Engineer: The target is a carrier domain-containing protein from an Acidiferrobacteraceae bacterium: MDEKSVQIQLLNILKPKLELFNKDPGEVALDESLMELGILDSMSFLEFIVSLEEIFQTELDLSELEPSEFSTIQKLSKLIIQSRNGS

The starting design is a 94-residue minibinder: DDDDDDDDAEEELRIVRRIWKSLLKKALKIYRKIAKLRRALRRRRRRGEDDDDDEELERALRRLMRTVEEAEPEMAVFDILLRALEREIRRRRQ

Predicted structure:
Amino acid sequence: MDEKSVQIQLLNILKPKLELFNKDPGEVALDESLMELGILDSMSFLEFIVSLEEIFQTELDLSELEPSEFSTIQKLSKLIIQSRNGS
Amino acid sequence: DDDDDDDDAEEELRIVRRIWKSLLKKALKIYRKIAKLRRALRRRRRRGEDDDDDEELERALRRLMRTVEEAEPEMAVFDILLRALEREIRRRRQ
Repeated sequence: MDEKSVQIQLLNILKPKLELFNKDPGEVALDESLMELGILDSMSFLEFIVSLEEIFQTELDLSELEPSEFSTIQKLSKLIIQSRNGS
Repeated sequence: DDDDDDDDAEEELRIVRRIWKSLLKKALKIYRKIAKLRRALRRRRRRGEDDDDDEELERALRRLMRTVEEAEPEMAVFDILLRALEREIRRRRQ
């Protein structure tokens, strides 16, 4: 499982939200905060987390992380890969 | 001695962040259970399984979704408070 493949899948999950804000997946920089962009609020972010966990068959441990450590496509993809490797 | 407003705003931000993380963590556990129940219902519907078991799963799902819906206004308030406090602290440092 490579990081770019994960990032593409994360953008695909976000696609319905991006369409609501008239954004293409390619317009989202991988290091931009999804919550600061206004694409996701706390509740829709949780739905996104559960969706990615189902697709990647893993559970992320977010309890010790600050929001900035899991709020970008880049950081989420790394957490997913780490979570799958540590399972 | 110094500006009490700055100290108060930063302390409030720390408290609001802590509460927000606690709520986020609790809600995440519930959303995970909801996802599990939705998968179980999809599998049973594909296999044409018992209506009684499906009804119990649907009731459990409705209870969990109601719990999340009741938490949604509180999460929204803390989202607004976080953004307001972060803007205020940033403004004061300029």

How does it sit?

Analyst: Every structure and outcome here is a prediction, with no experiment behind it. The binder's first helix lays Trp20, Leu24, Leu28 and Tyr31 across a hydrophobic patch that includes target Met35, Met43, Leu46 and Ile49, while its arginines meet target Glu53 and Glu54. The second helix covers target Ser42 and Met43. This design is our first baseline.

Engineer: Binder Glu72 rests against target Met43. Would changing glutamate 72 to glutamine give a firmer hold?

Analyst: No, the predicted hold is about as firm as before. Glutamine keeps that contact, suggesting the charge is dispensable, and binder Arg17 gains a salt bridge to target Glu66.

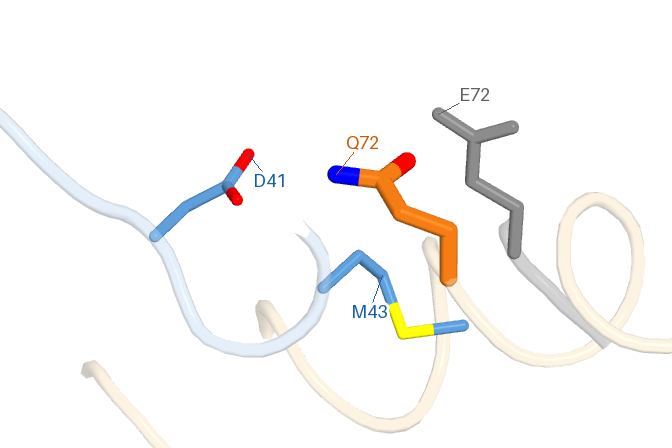
Glutamate 72 to glutamine, with the old side chain gray, the new one orange, and target Asp41 and Met43 blue. These views use one predicted model apiece and draw its polar contacts as dashes; the discussion ignores those that don't recur across predictions.

Engineer: Binder Arg83 grazes target Met35 and Glu36. Does arginine 83 to tryptophan weaken binding?

Analyst: It is predicted to be equivalent. The ring settles against target Glu36, but this peripheral contact seems to add little.

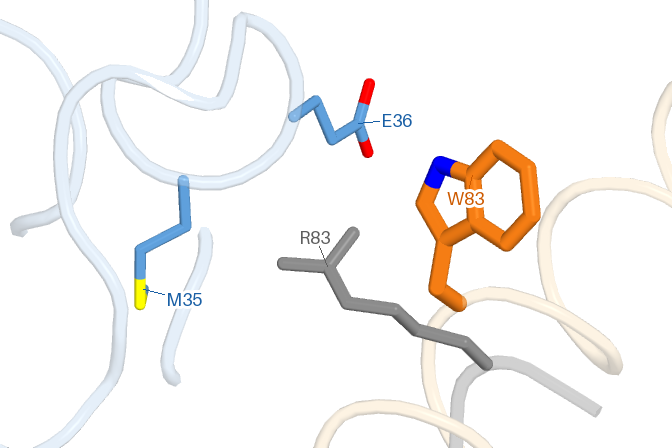
Arginine 83 to tryptophan, beside target Met35 and Glu36.

Engineer: Would tyrosine 31 to phenylalanine with arginine 32 to lysine keep, gain or lose binding?

Analyst: Binder Tyr31 lies against target Met43, Leu46 and Glu47. Binder Arg32 forms a salt bridge with target Glu53, touches Glu59 and hydrogen-bonds to the Leu60 backbone. The pair is expected to lose binding, and has no reliable placement. Either the lost hydroxyl or lysine's shorter reach could be responsible.

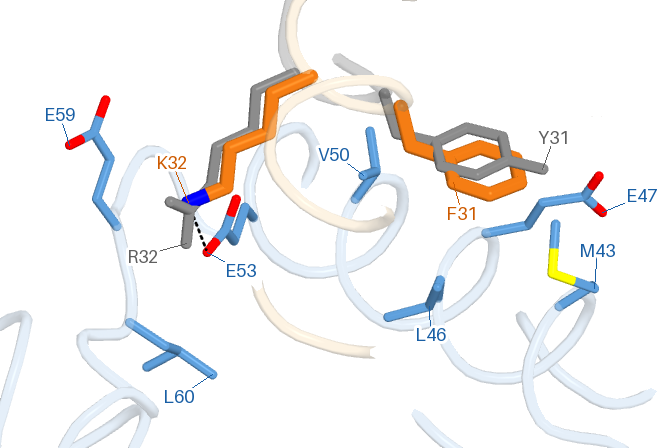
Tyrosine 31 to phenylalanine and arginine 32 to lysine, near target Met43, Leu46 and Glu53.

Engineer: Binder Arg42 forms a salt bridge with target Glu54. Would arginine 42 to asparagine hold more firmly?

Analyst: No, about as firmly, by prediction. Asparagine makes no lasting contact, so that bridge appears expendable.

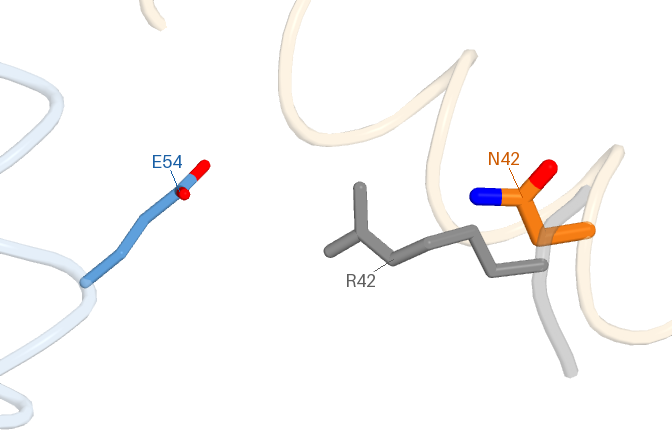
Arginine 42 to asparagine, with target Glu54.

Engineer: Does arginine 32 to tyrosine with aspartate 79 to glutamine make a weaker binder?

Analyst: Binder Arg32 pairs with target Glu53, while binder Asp79 hydrogen-bonds to the side chain and backbone of target Ser42. Yes, predicted binding is much weaker, and the placement is uncertain. Polar anchors on both helices may be disrupted, though their effects cannot be separated.

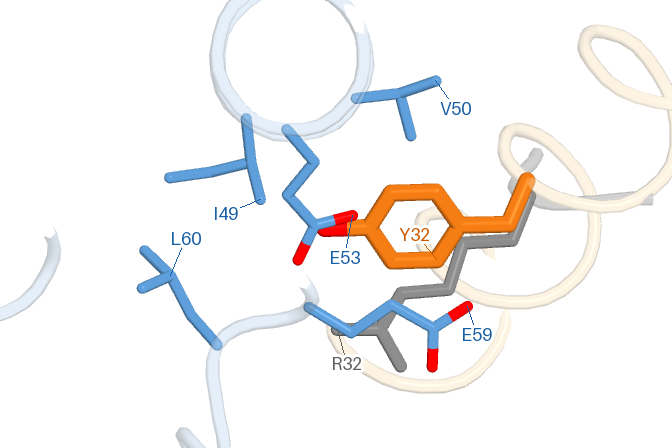
Arginine 32 to tyrosine, overlaid on the baseline's pose near target Glu53, Glu59 and Leu60.

Engineer: Binder Leu28 sits against target Leu46 and Ile49, a turn from the binder's Arg32 bridge. What is expected of leucine 28 to isoleucine with arginine 32 to glutamate?

Analyst: A large predicted loss, with no dependable pose. Glutamate probably repels target Glu53 and Glu59, and isoleucine's branching near the backbone may also fit poorly.

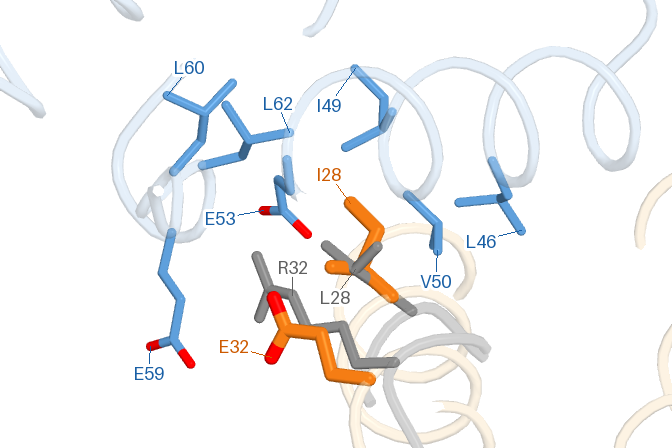
Leucine 28 to isoleucine and arginine 32 to glutamate, near target Leu46, Ile49 and Glu53.

Engineer: Binder Arg39 leans on target Glu54 and pairs with its charge. Would arginine 39 to asparagine tighten the hold?

Analyst: No, the modelled hold is about the same. Asparagine hydrogen-bonds to that glutamate, which may make up for the lost bridge.

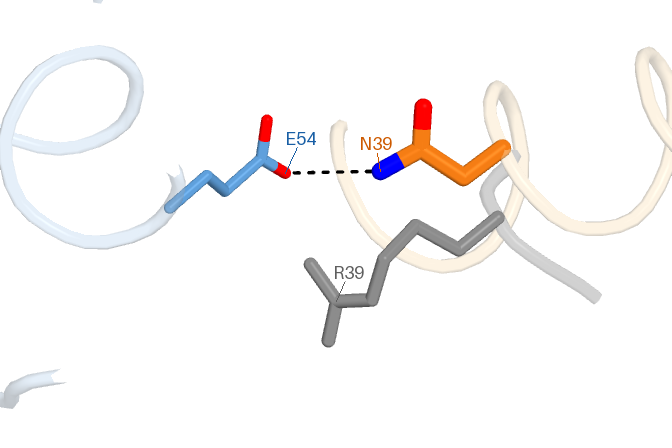
Arginine 39 to asparagine, beside target Glu54.

Engineer: Binder Leu24 touches target Leu46 and Phe70, while Asp50, in the binder's loop, has no stable partner. Does leucine 24 to methionine with aspartate 50 to glutamate weaken binding?

Analyst: It is predicted to be stronger, in fact, and both changes enter the baseline. Met24 touches the same residues, and Glu50 stays free. Flexible methionine may fit the patch better, but neither change is tested alone.

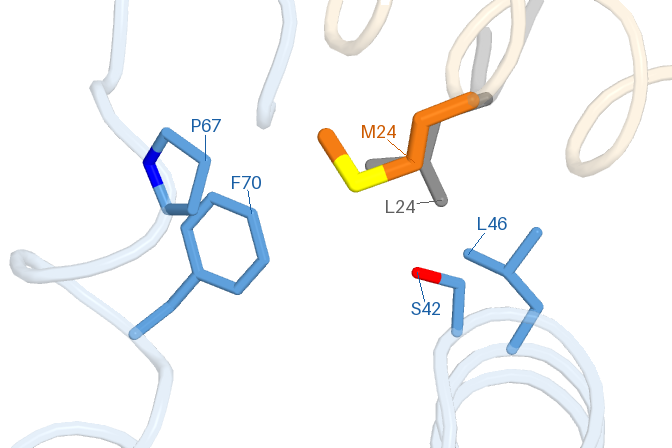
Leucine 24 to methionine, among target Ser42, Leu46, Pro67 and Phe70.

Engineer: Binder Ala27 only brushes target Leu46. Would alanine 27 to leucine keep, gain or lose binding?

Analyst: It is expected to gain a great deal, and joins the baseline. Leucine reaches target Met43 and Leu46, probably filling a hydrophobic gap that alanine's methyl group leaves open. Binder Met24 also meets target Ser42, although binder Asp79 now lies near the like charge of target Asp41.

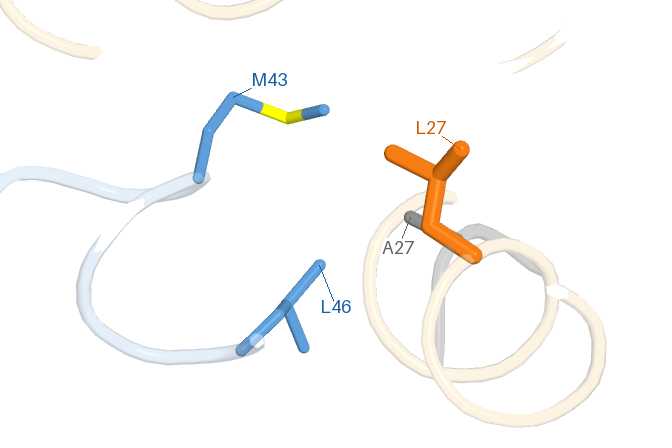
Alanine 27 to leucine, beside target Met43 and Leu46.

Engineer: Ile80, on the binder's second helix, has no regular contact with the target. Would isoleucine 80 to glycine hold more firmly?

Analyst: No, about as firmly as the baseline, by prediction. Glycine makes no contact either, and the helix seems to tolerate its flexibility.

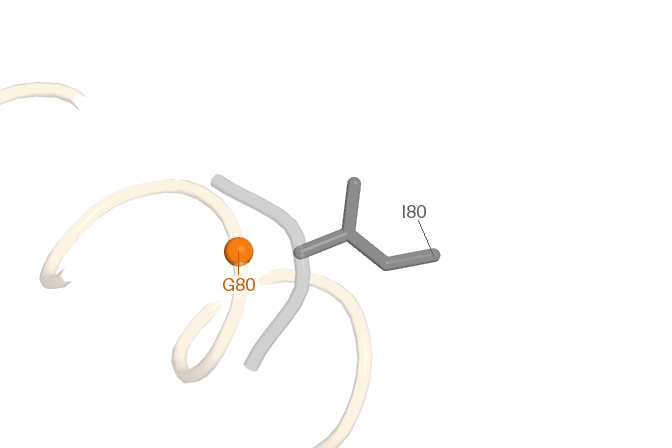
Isoleucine 80 to glycine, with no target residue close enough to draw.

Engineer: Binder Glu12 and Arg93 also lie outside the interface. Does glutamate 12 to alanine with arginine 93 to tyrosine weaken binding?

Analyst: No, computed binding is equivalent. Neither replacement engages the target, which probably explains it.

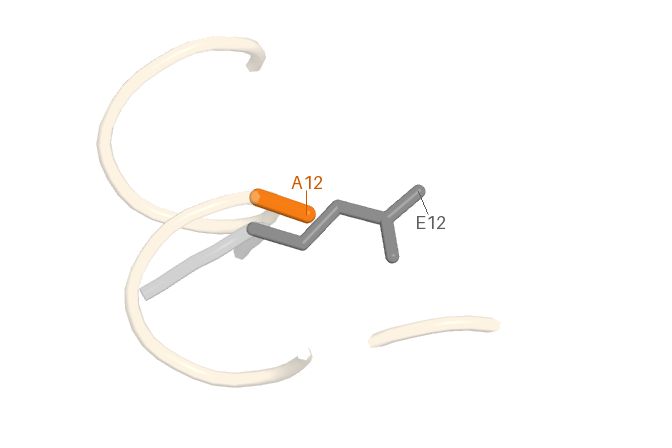
Glutamate 12 to alanine, with no target residue nearby.

Engineer: What is expected of leucine 28 to proline, where the binder meets target Leu46 and Ile49?

Analyst: A large loss of predicted binding. Proline keeps target Leu46 but gives up Ile49. Neighbouring contacts shift too: binder Leu27 leaves target Met43, and binder Trp20 loses its hydrogen bond to target Ser42. Proline lacks a backbone hydrogen-bond donor and probably distorts the helix.

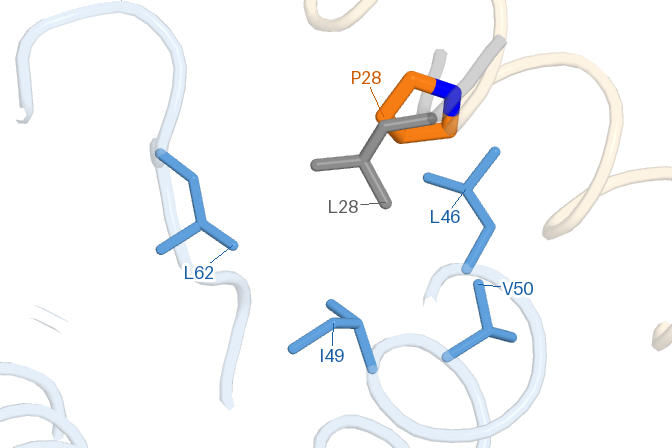
Leucine 28 to proline, among target Leu46, Ile49, Val50 and Leu62.

Engineer: Binder Ser22 has no consistent target partner. Would serine 22 to alanine give a firmer grip?

Analyst: No, the predicted grip is much the same. Alanine generally suits helices, but here it finds nothing on the target to touch.

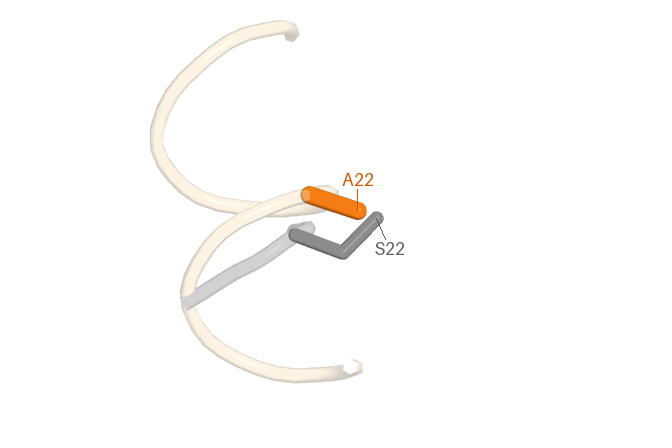
Serine 22 to alanine, with no target residue in range.

Engineer: Binder Met75 covers target Ser42 and Met43. Does methionine 75 to serine make a weaker binder?

Analyst: Yes, much weaker, as modelled. Ser75 still touches target Met43, and its backbone hydrogen-bonds to target Ser42. Among other shifts, however, binder Trp20 loses its bond to that serine, and binder Lys21 its salt bridge to target Glu66. A small polar group probably cannot replace methionine's nonpolar bulk.

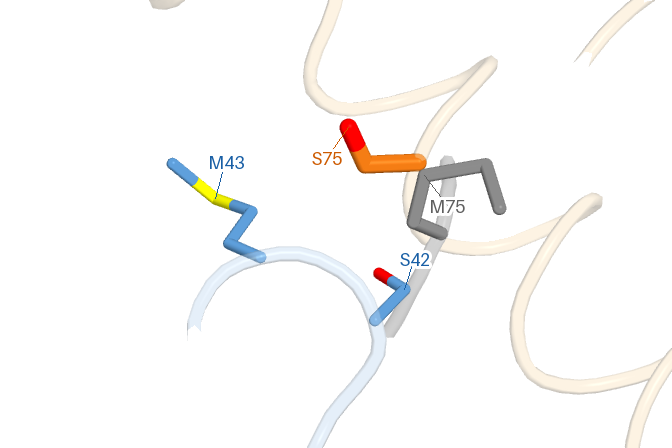
Methionine 75 to serine, beside target Ser42 and Met43.

Engineer: Binder Met24 now contacts target Ser42 and Leu46, and binder Tyr31 still meets target Met43, Leu46 and Glu47. Would methionine 24 to histidine with tyrosine 31 to phenylalanine keep, gain or lose binding?

Analyst: It is expected to lose binding. Both keep their partners, and histidine adds a hydrogen bond to target Ser42, but binder Trp20 loses its own. Burying a polar ring may be costly, though the missing tyrosine hydroxyl could also matter.

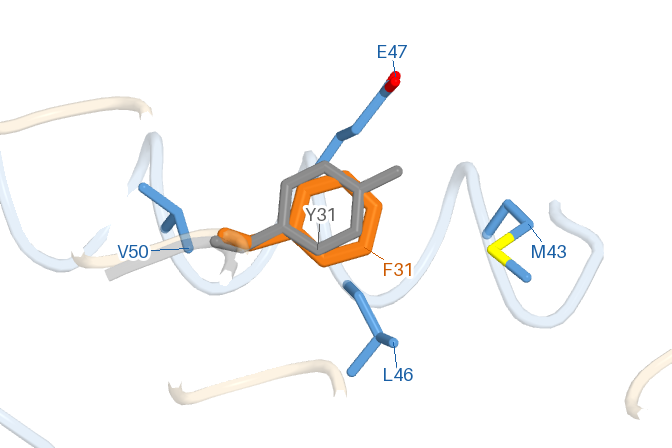
Tyrosine 31 to phenylalanine, with target Met43, Leu46, Glu47 and Val50.

Engineer: Would tyrosine 31 to isoleucine hold that same stretch, target Met43, Leu46 and Glu47, more firmly?

Analyst: No, about as firmly, by prediction. Isoleucine lies against target Leu46 and Val50, while binder Leu27 loses target Met43. The new hydrophobic contact may compensate, so a ring seems unnecessary. The baseline keeps tyrosine.

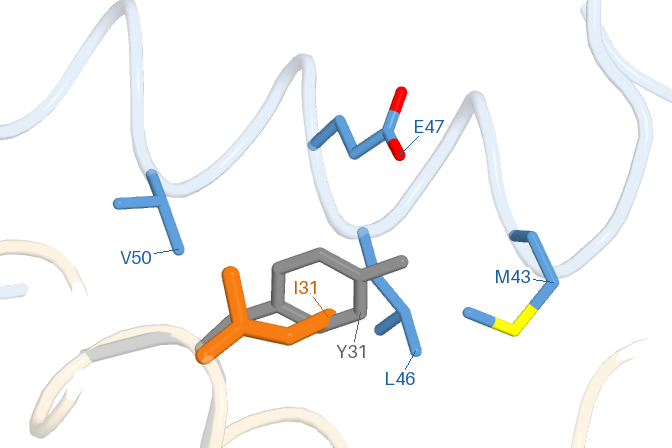
Tyrosine 31 to isoleucine, with target Met43, Leu46, Glu47 and Val50.

Engineer: Does methionine 24 to phenylalanine, at the contact with target Ser42 and Leu46, weaken binding?

Analyst: Yes, predicted binding is weaker. The ring meets target Phe45, Leu46 and Phe70, and binder Tyr31 gains target Val50, so the contacts alone do not explain it. A rigid ring may fit less comfortably than a flexible chain.

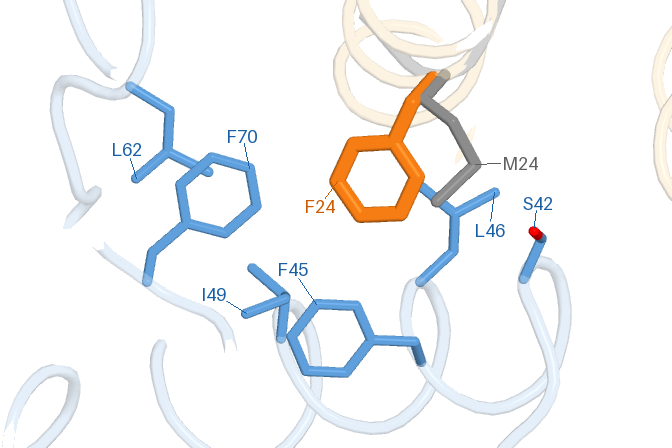
Methionine 24 to phenylalanine, among target Ser42, Phe45, Leu46 and Phe70.

Engineer: What is expected of methionine 24 to glutamate with arginine 32 to serine? These replace the side chains lying on target Leu46 and bridging to target Glu53.

Analyst: A large predicted loss, without a trustworthy pose. One change puts charge at a hydrophobic patch and the other removes a salt bridge, so either could be responsible.

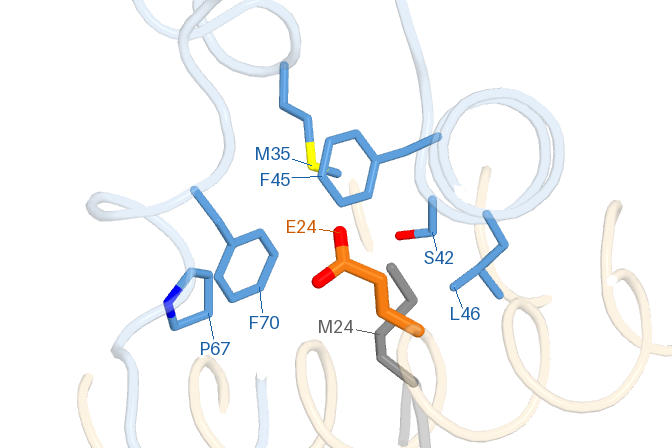
Methionine 24 to glutamate, overlaid on the baseline's pose near target Ser42, Phe45, Leu46 and Phe70.

Engineer: Would tyrosine 31 to alanine, removing the ring over target Met43, Leu46 and Glu47, give a firmer hold?

Analyst: No, the computed hold is far less firm. Alanine only skims target Leu46 and Val50, and binder Leu27 loses target Met43. Isoleucine costs Leu27 the same contact yet is tolerated, so the missing bulk at position 31 is the likelier cause.

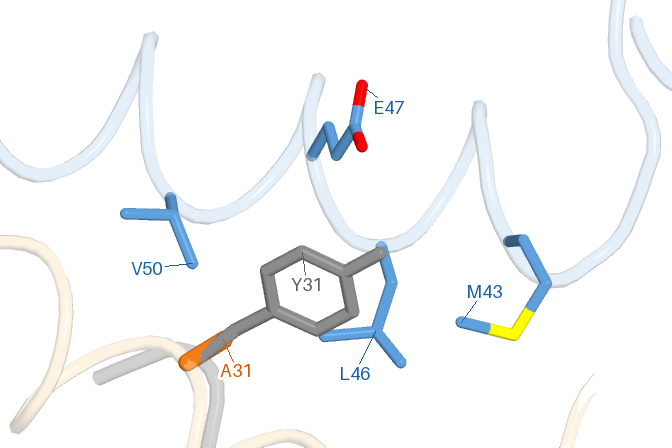
Tyrosine 31 to alanine, with target Met43, Leu46, Glu47 and Val50.

Engineer: Which design comes out best overall?

Analyst: The one carrying leucine 24 to methionine, alanine 27 to leucine and aspartate 50 to glutamate, which is predicted to bind far better than the start: DDDDDDDDAEEELRIVRRIWKSLMKKLLKIYRKIAKLRRALRRRRRRGEEDDDDEELERALRRLMRTVEEAEPEMAVFDILLRALEREIRRRRQ

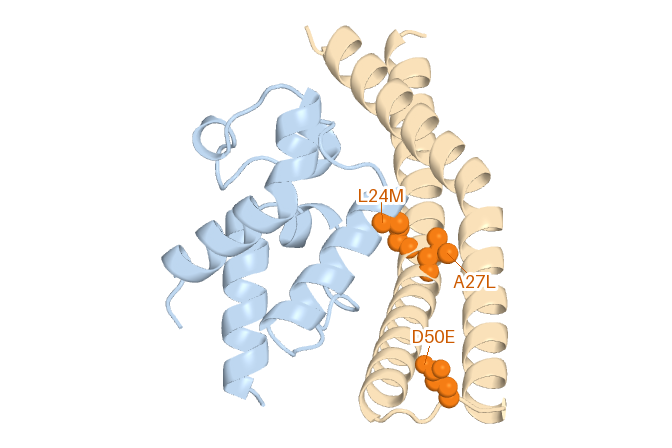
The final complex, with the target pale blue, the binder pale orange and the side chains that differ from the start as orange spheres.

Engineer: What does this target want from a binder?

Analyst: The predictions favor an unbroken helix with well-fitted hydrophobic side chains over target Met43, Leu46 and Ile49. On the binder, that means leucine at 27, the clearest single gain, leucine at 28, a flexible nonpolar chain such as methionine at 24, and tyrosine or isoleucine at 31. Methionine at 75 supplies cover from the second helix.

They also favor keeping binder Arg32 against target Glu53, although every design that replaces it carries another change. Binder Trp20 and Asp79 hydrogen-bond to target Ser42 in the best design, but neither is tested alone. The binder's outer arginines, 39 and 42, can each give way to asparagine.

The predictions disfavor proline at 28, small side chains at 31 or 75, and phenylalanine at 24. Less certainly, they argue against polar or charged groups at 24 and negative charge at 32.